Minibinder variants against a bacterial PEGA domain-containing protein

The target is a PEGA domain-containing protein from bacteria.

Target sequence: MKPTLIFSLLTLLLLSSACSSTPKVIPLKVYSEPAGAYVIYRVSSTSGDVPWVYLGTTPLESTLQVDSDMAKNTSKLSVRVMKEGYFDSKKEWDAEKLKKESKQRKMLFWNPSLVEHQAR

Starting binder sequence: SEAYKQEVKKIIKEVKAEANEKLPDASADSKGTYAFLAFMKRMGPDNVSNRMGNVILNVILKVMAEDVDVAEEVDEAFAAQ

This is the structural model for those sequences.
Amino acid sequence: MKPTLIFSLLTLLLLSSACSSTPKVIPLKVYSEPAGAYVIYRVSSTSGDVPWVYLGTTPLESTLQVDSDMAKNTSKLSVRVMKEGYFDSKKEWDAEKLKKESKQRKMLFWNPSLVEHQAR
Amino acid sequence: SEAYKQEVKKIIKEVKAEANEKLPDASADSKGTYAFLAFMKRMGPDNVSNRMGNVILNVILKVMAEDVDVAEEVDEAFAAQ
């Protein structure tokens, strides 16, 4: 009987412990076509939702301010792009996608093409 | 200034009424984002800093979701700044 079961369990625990924390500050670039759309965001977590935060107008390069405790418990980031005469556009990142894109691109990026309301 | 705050109160009351009239069956969240767009159009975006825009967004969202007085909420929000 080999002690490989203990080693395998220990290795599994070490892998679980290697998860990196979500950064407190996340760079965000939001564009739109047409430009001049208003941008709001909201962080959802297991401890509750943060109210919507207004960032400004597209093209927008900013940073998301996420409290360190909320960054650890963030389940979803929602961003909305809104322009008069166009349907609202929304993009969401779950926790897995936030980690992946933050690490791979060092930022979050979104450039929606807005859909105009039908003329009546 | 006091004049600016009074204009904010006036426009928030107007856009709240517009949102309720145009979107009677929408969620408070949807009415709030509509009202915020209407506010920015009426006020003029050049007259609203990003910091003030965030303050106004939160007042609008609150007054759309709760039965609270707009003037009181604006006064409270401006005093906290």

All structures here are computed, and every effect on binding is a prediction drawn from them rather than a measurement.

1. K41Y+N54K makes predicted binding weaker than that of the starting design, which remains the template, the best design so far. On binder helix 2, Lys41 forms a salt bridge with target Glu84; tyrosine still touches the glutamate but cannot pair with its charge. On helix 3, Asn54 hydrogen-bonds to the backbone of target Tyr54, whereas lysine only rests against that residue. Losing these polar interactions probably outweighs a new contact between binder Leu57 and target Ile40.

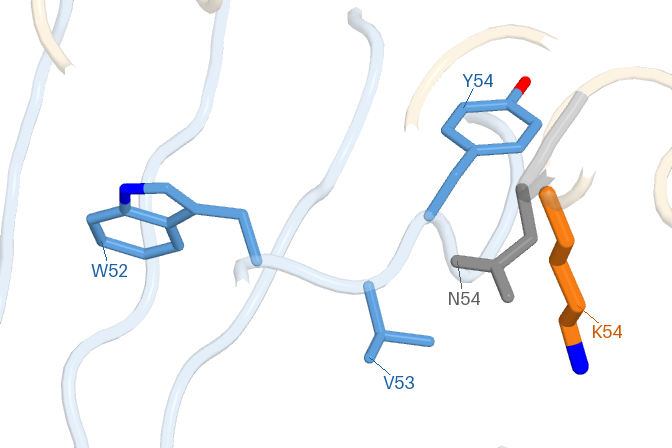
N54K is shown near target Trp52, Val53 and Tyr54, with the old side chain gray, the new one orange and target residues blue. In every panel, a dashed line is a polar contact in that particular model; some don't hold up in repeat predictions, and the text doesn't count them.

2. F36V+L61V is a far poorer predicted binder than the template. Binder Phe36 lies against target Tyr54, and binder Leu61 against target Trp52. The variant cannot be placed reliably on the target, so its contacts are unknown. Valine is shorter than either residue and less favorable in a helix, and it may fail to reach these aromatic rings.

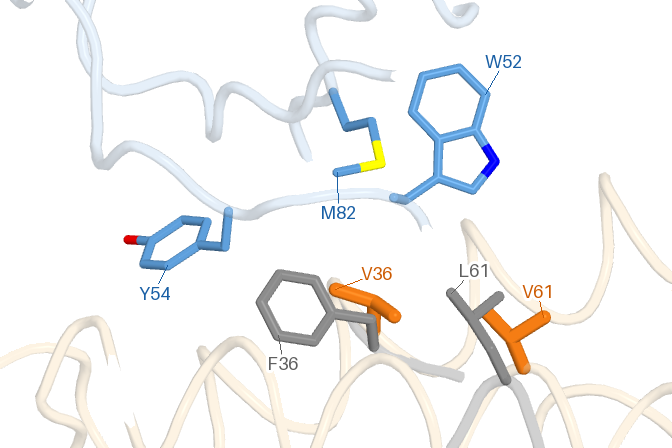
F36V+L61V is shown with target Trp52, Tyr54 and Met82.

3. With G53F+N54I, predicted binding is much weaker. In the template, Gly53 only grazes target Tyr54, while Asn54 bonds to that residue's backbone. A phenyl ring may not fit where glycine sits, and the isoleucine side chain cannot form a hydrogen bond. Either could explain why no convincing complex emerges.

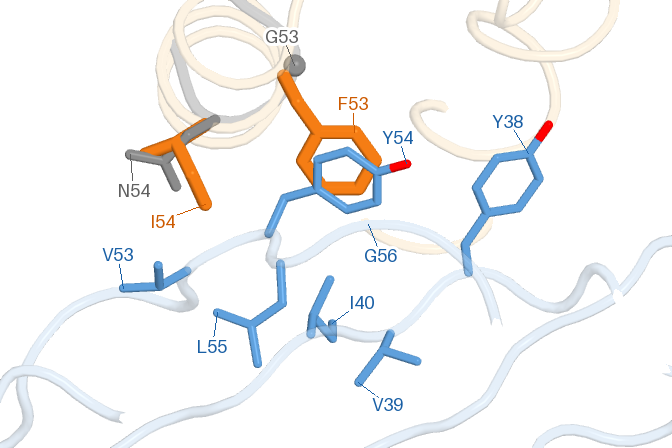
G53F+N54I is laid onto the template's pose, near target Tyr38, Ile40, Tyr54 and Leu55.

4. L37T+L57Q also gives far weaker predicted binding. Binder Leu37 covers target Tyr38 and Met82, and binder Leu57 lies across target Trp52, Val53 and Tyr54. Both mutations put polar groups where leucine meets a largely nonpolar surface. Burying such groups without partners is costly, a plausible cause here, although the variant's position on the target is uncertain.

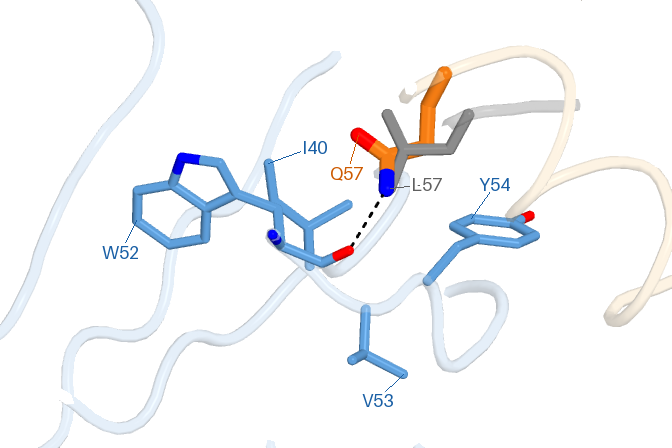
L57Q is shown among target Ile40, Trp52, Val53 and Tyr54.

5. The variant L37I+M40G is a much poorer predicted binder. The template's Leu37 and Met40 both touch target Tyr38, and no dependable arrangement is found once they are replaced. Isoleucine keeps the hydrophobic character but branches closer to the backbone. Glycine removes the side chain and tends to loosen a helix, so lost packing and a less stable helix 2 may both contribute.

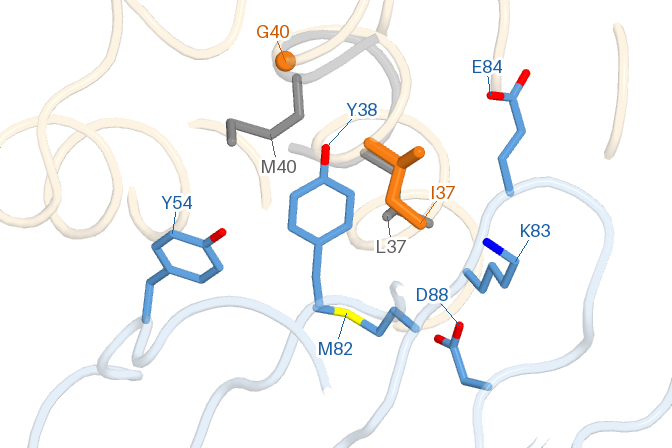
L37I+M40G is shown with target Tyr38, Tyr54, Met82 and Lys83.

6. For F36N+N50S, predicted binding is far weaker. Asparagine takes away the binder ring that meets target Tyr54. Serine shortens binder residue 50, whose asparagine hydrogen-bonds to the backbone of target Leu55. The variant may therefore lose a hold on the target from each of the two helices, but its modeled complex is too uncertain to show this.

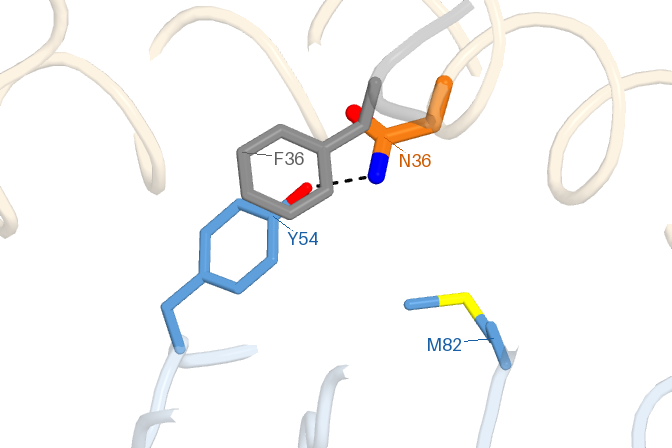
F36N is shown beside target Tyr54 and Met82.

7. D29L+N54Y is a poorer predicted binder. Binder Asp29 forms salt bridges with target Arg42 and Arg80 and a hydrogen bond with Trp52; leucine merely touches Trp52 and Arg80. Tyrosine at binder position 54 trades the backbone hydrogen bond for packing against target Pro51, Trp52 and Val53. Elsewhere, binder Ser30 and Thr33 gain hydrogen bonds to target Arg80 and Asp88, respectively, while binder Leu57 leaves target Val53 and Tyr54 and picks up Ile40. The new contacts apparently do not repay the losses.

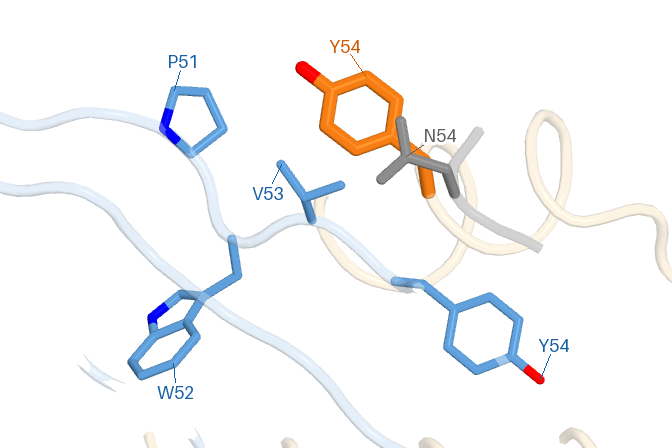
N54Y is shown with target Pro51, Trp52, Val53 and Tyr54.

8. M40Y+K41H leaves predicted binding much weaker. The binder's flexible methionine beside target Tyr38 becomes a rigid ring, which may be hard to accommodate. Histidine is shorter than lysine and mostly uncharged at neutral pH, making it an unlikely salt-bridge partner for target Glu84. With no trustworthy structure of the complex, both explanations remain inferences.

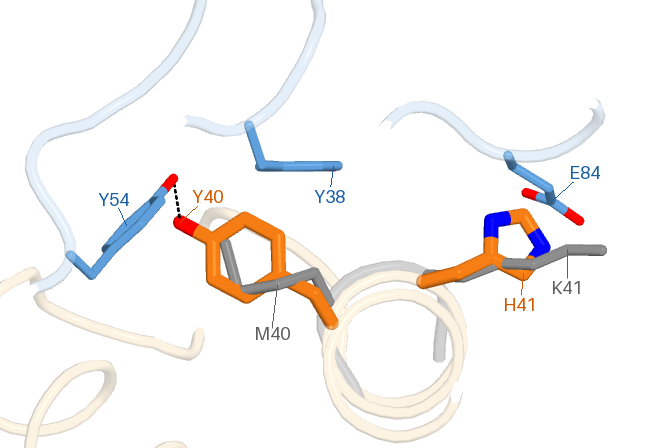
M40Y+K41H is shown near target Tyr38, Tyr54 and Glu84.

9. T33Q+N54Y yields a far poorer predicted binder. Binder Thr33 sits against target Arg80, where the longer glutamine may be crowded, and tyrosine again replaces the hydrogen-bonding Asn54. Variant 7 also carries N54Y and has a defined binding mode, whereas this one does not. That casts suspicion on T33Q, although the two variants also differ at position 29.

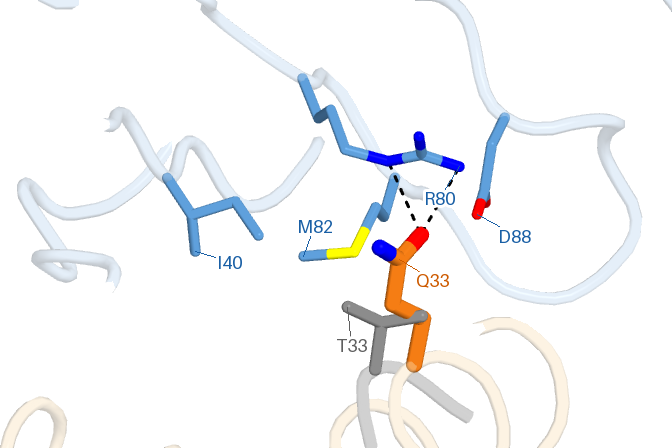
T33Q is shown among target Ile40, Arg80, Met82 and Asp88.

10. With K41R+L61F, predicted binding is stronger, and this variant becomes the template. Binder Arg41 keeps both the packing and the salt bridge that lysine makes with target Glu84. Binder Phe61 meets target Trp52 as leucine does, but offers it an aromatic surface. In addition, binder Phe36 gains contact with target Tyr38, and binder Leu57 with target Ile40. The pair seems to extend the packing while preserving the charge match, though neither mutation is tested alone.

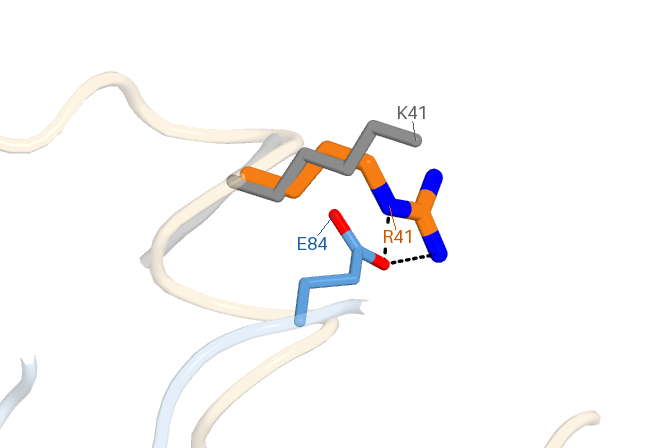
K41R is shown beside target Glu84.

11. Against the new template, F36M+M40F is a much poorer predicted binder. The template's Phe36 lies among target Tyr38, Tyr54 and Met82, with its Met40 also on Tyr38. Swapping the two leaves the composition unchanged, yet no credible docking results. This suggests that the patch needs particular side-chain shapes in particular places, beyond hydrophobicity alone.

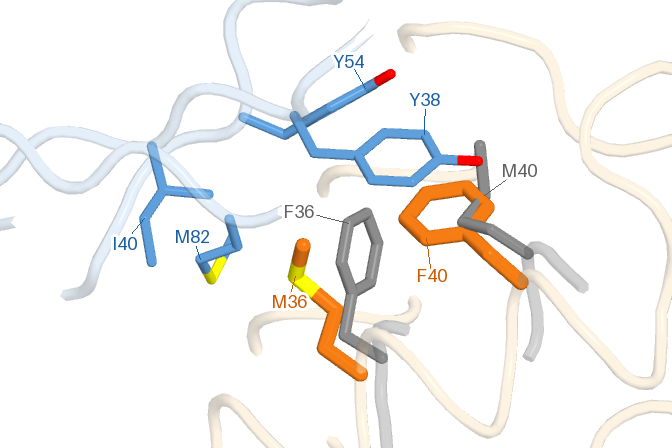
F36M+M40F is shown with target Tyr38, Ile40, Tyr54 and Met82.

12. Predicted binding is far weaker for L57K+F61M. Binder Leu57 is surrounded by target Ile40, Trp52, Val53 and Tyr54, none of which could balance a lysine's charge. Methionine at binder position 61 also gives up the ring facing target Trp52. The new contacts cannot be established, but burying a charge is a likely penalty.

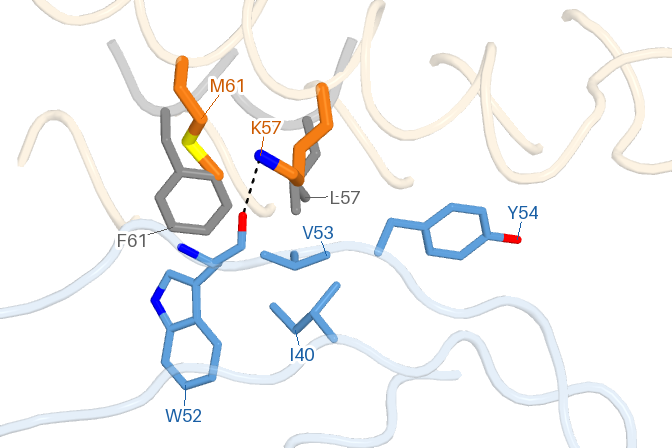
L57K+F61M is shown near target Ile40, Trp52, Val53 and Tyr54.

13. M40I+R41Y makes a much poorer predicted binder. Branched isoleucine may not follow the surface of target Tyr38 as the binder's longer, flexible Met40 does. Tyrosine at binder position 41 removes the positive charge opposite target Glu84, as in variant 1. The placement of this variant is unresolved, and the two effects cannot be separated.

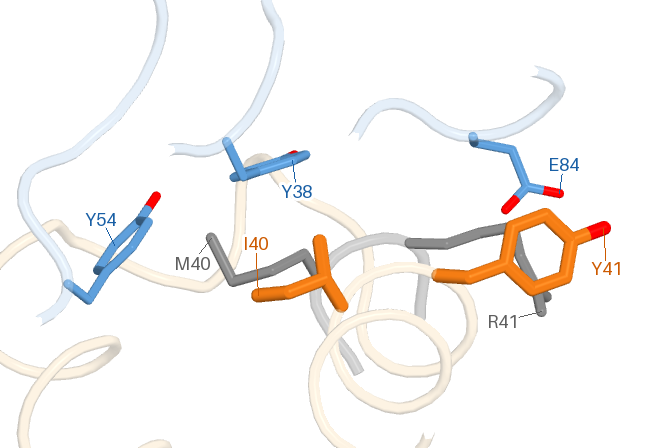
M40I+R41Y is shown with target Tyr38, Tyr54 and Glu84.

14. L37R+F61Y has weaker predicted binding than the template. Binder Leu37 touches target Tyr38, Met82 and Lys83; arginine keeps the latter two and adds a salt bridge to target Asp88, but loses Tyr38. Binder Phe36 loses that tyrosine as well. Binder Tyr61 stays on target Trp52 and also reaches Ile40. Packing around target Tyr38 may thus be worth more than an extra salt bridge, though the new hydroxyl at position 61 could carry its own cost.

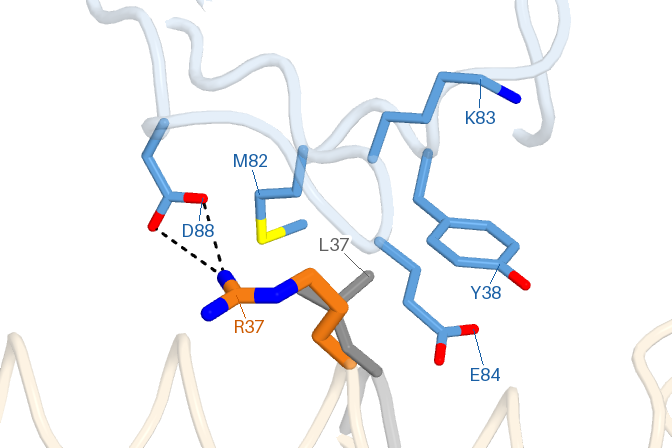
L37R is shown among target Tyr38, Met82, Lys83, Glu84 and Asp88.

15. D29K+F36E is a far poorer predicted binder. The template's Asp29 pairs with target Arg80 and hydrogen-bonds to target Trp52, so lysine would bring like charges together. Glutamate would put a negative charge where binder Phe36 nestles among target Tyr38, Tyr54 and Met82. Either mismatch could account for the lack of a well-defined complex.

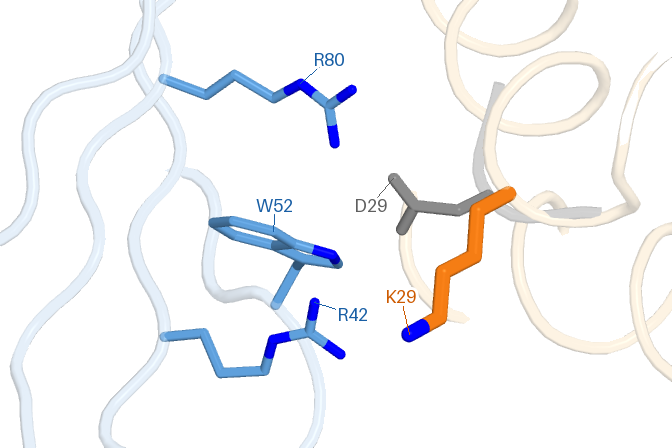
D29K is shown with the variant laid onto the template's pose, near target Arg42, Trp52 and Arg80.

16. With G53Q+L57Y, predicted binding is much weaker. Both mutations add bulk to the face of binder helix 3, where Gly53 just brushes target Tyr54 and Leu57 fits against target Ile40 and residues 52 to 54. Larger side chains might hold the helix away from this strand, although the modeling gives no reliable geometry to check.

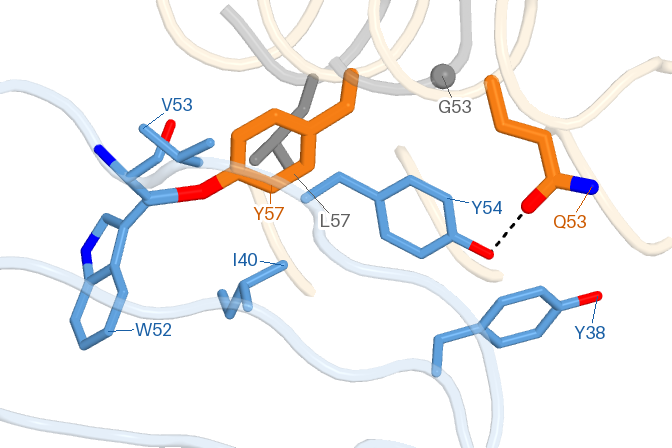
G53Q+L57Y is shown with target Tyr38, Ile40, Trp52, Val53 and Tyr54.

17. N54H+L57R likewise gives a much poorer predicted binder. Binder Asn54 touches target Val53 and bonds to the backbone of Tyr54, a geometry that the bulkier histidine may not reproduce. Arginine brings a charge to the nonpolar site of binder Leu57. Where the variant would sit is unclear, but the result echoes those of the variants with glutamine, lysine and tyrosine at position 57.

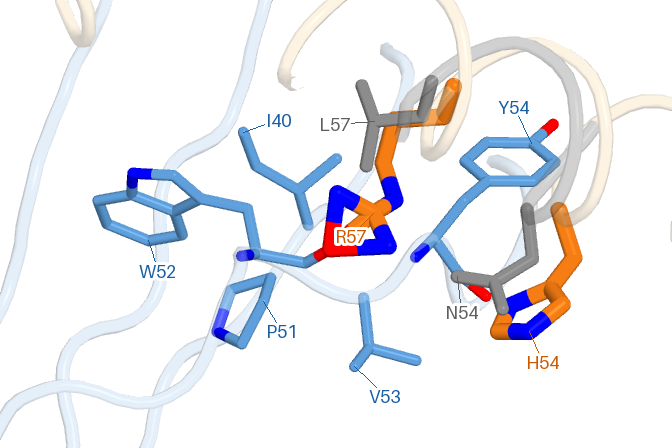
N54H+L57R is shown near target Ile40, Pro51, Trp52, Val53 and Tyr54.

18. For L37Y+R41Y, predicted binding is far weaker. A tyrosine may be too large for the space that binder Leu37 fills beside target Tyr38, Met82 and Lys83. The second tyrosine cannot replace the salt bridge from binder Arg41 to target Glu84. These readings rest on the template, since the variant finds no clear seat on the target.

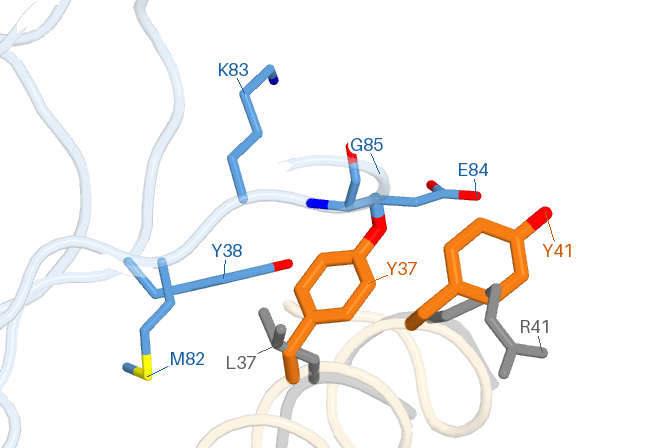
L37Y+R41Y is shown with target Tyr38, Met82, Lys83 and Glu84.

19. N54S+N58W is a better predicted binder, and both mutations are kept. Binder Ser54 preserves the hydrogen bond to the backbone of target Tyr54, though it gives up asparagine's contact with Val53. Binder Asn58 scarcely reaches target Pro51 and Trp52, whereas tryptophan rests against Pro51. Binder Met40 also gains contact with target Tyr54. Aromatic rings pack well on proline, so the pair plausibly helps by covering more surface while retaining the hydrogen bond; each mutation's share is unknown.

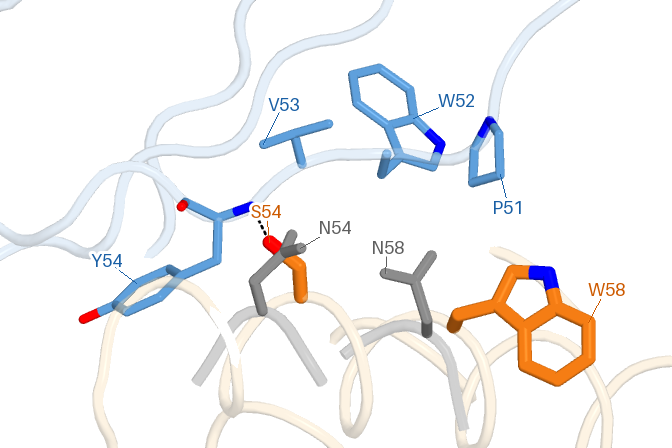
N54S+N58W is shown beside target Pro51, Trp52, Val53 and Tyr54.

The best design overall is variant 19, which carries K41R+N54S+N58W+L61F. Its predicted binding is far stronger than that of the starting design, and its interface is modeled with confidence.

Final binder sequence: SEAYKQEVKKIIKEVKAEANEKLPDASADSKGTYAFLAFMRRMGPDNVSNRMGSVILWVIFKVMAEDVDVAEEVDEAFAAQ

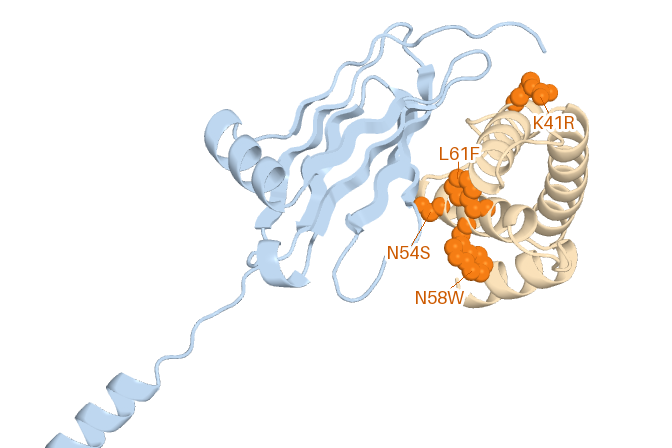
The whole final complex is shown with the target pale blue, the binder pale orange and the side chains that differ from the start as orange spheres.

The predictions favor a closely fitted hydrophobic center, although every variant changes two residues, so preferences at single positions are inferred. On binder helix 2, Phe36, Leu37 and Met40 together cover target Tyr38, Tyr54 and Met82, with the binder's loop residue Pro45 also on Tyr38. On helix 3, leucine suits position 57, against target Ile40 and Trp52. Aromatic side chains extend this surface, with binder Trp58 on target Pro51 and binder Phe61 on target Trp52.

Around that center, the favored binder has an acidic residue at 29 and a small polar threonine at 33 for target Arg80, and a long, positively charged side chain at 41 for target Glu84. Compact polar residues, Asn50 and serine or asparagine at 54, hydrogen-bond to the backbone of the target strand at Leu55 and Tyr54.

The predictions argue against polar or charged replacements at binder positions 36 and 57, reshaping the side chains at 36, 37 and 40, adding bulk at 53 or 54, and removing the charges at 29 and 41. They favor adding contacts while the central packing, charge pairs and backbone hydrogen bonds stay in place.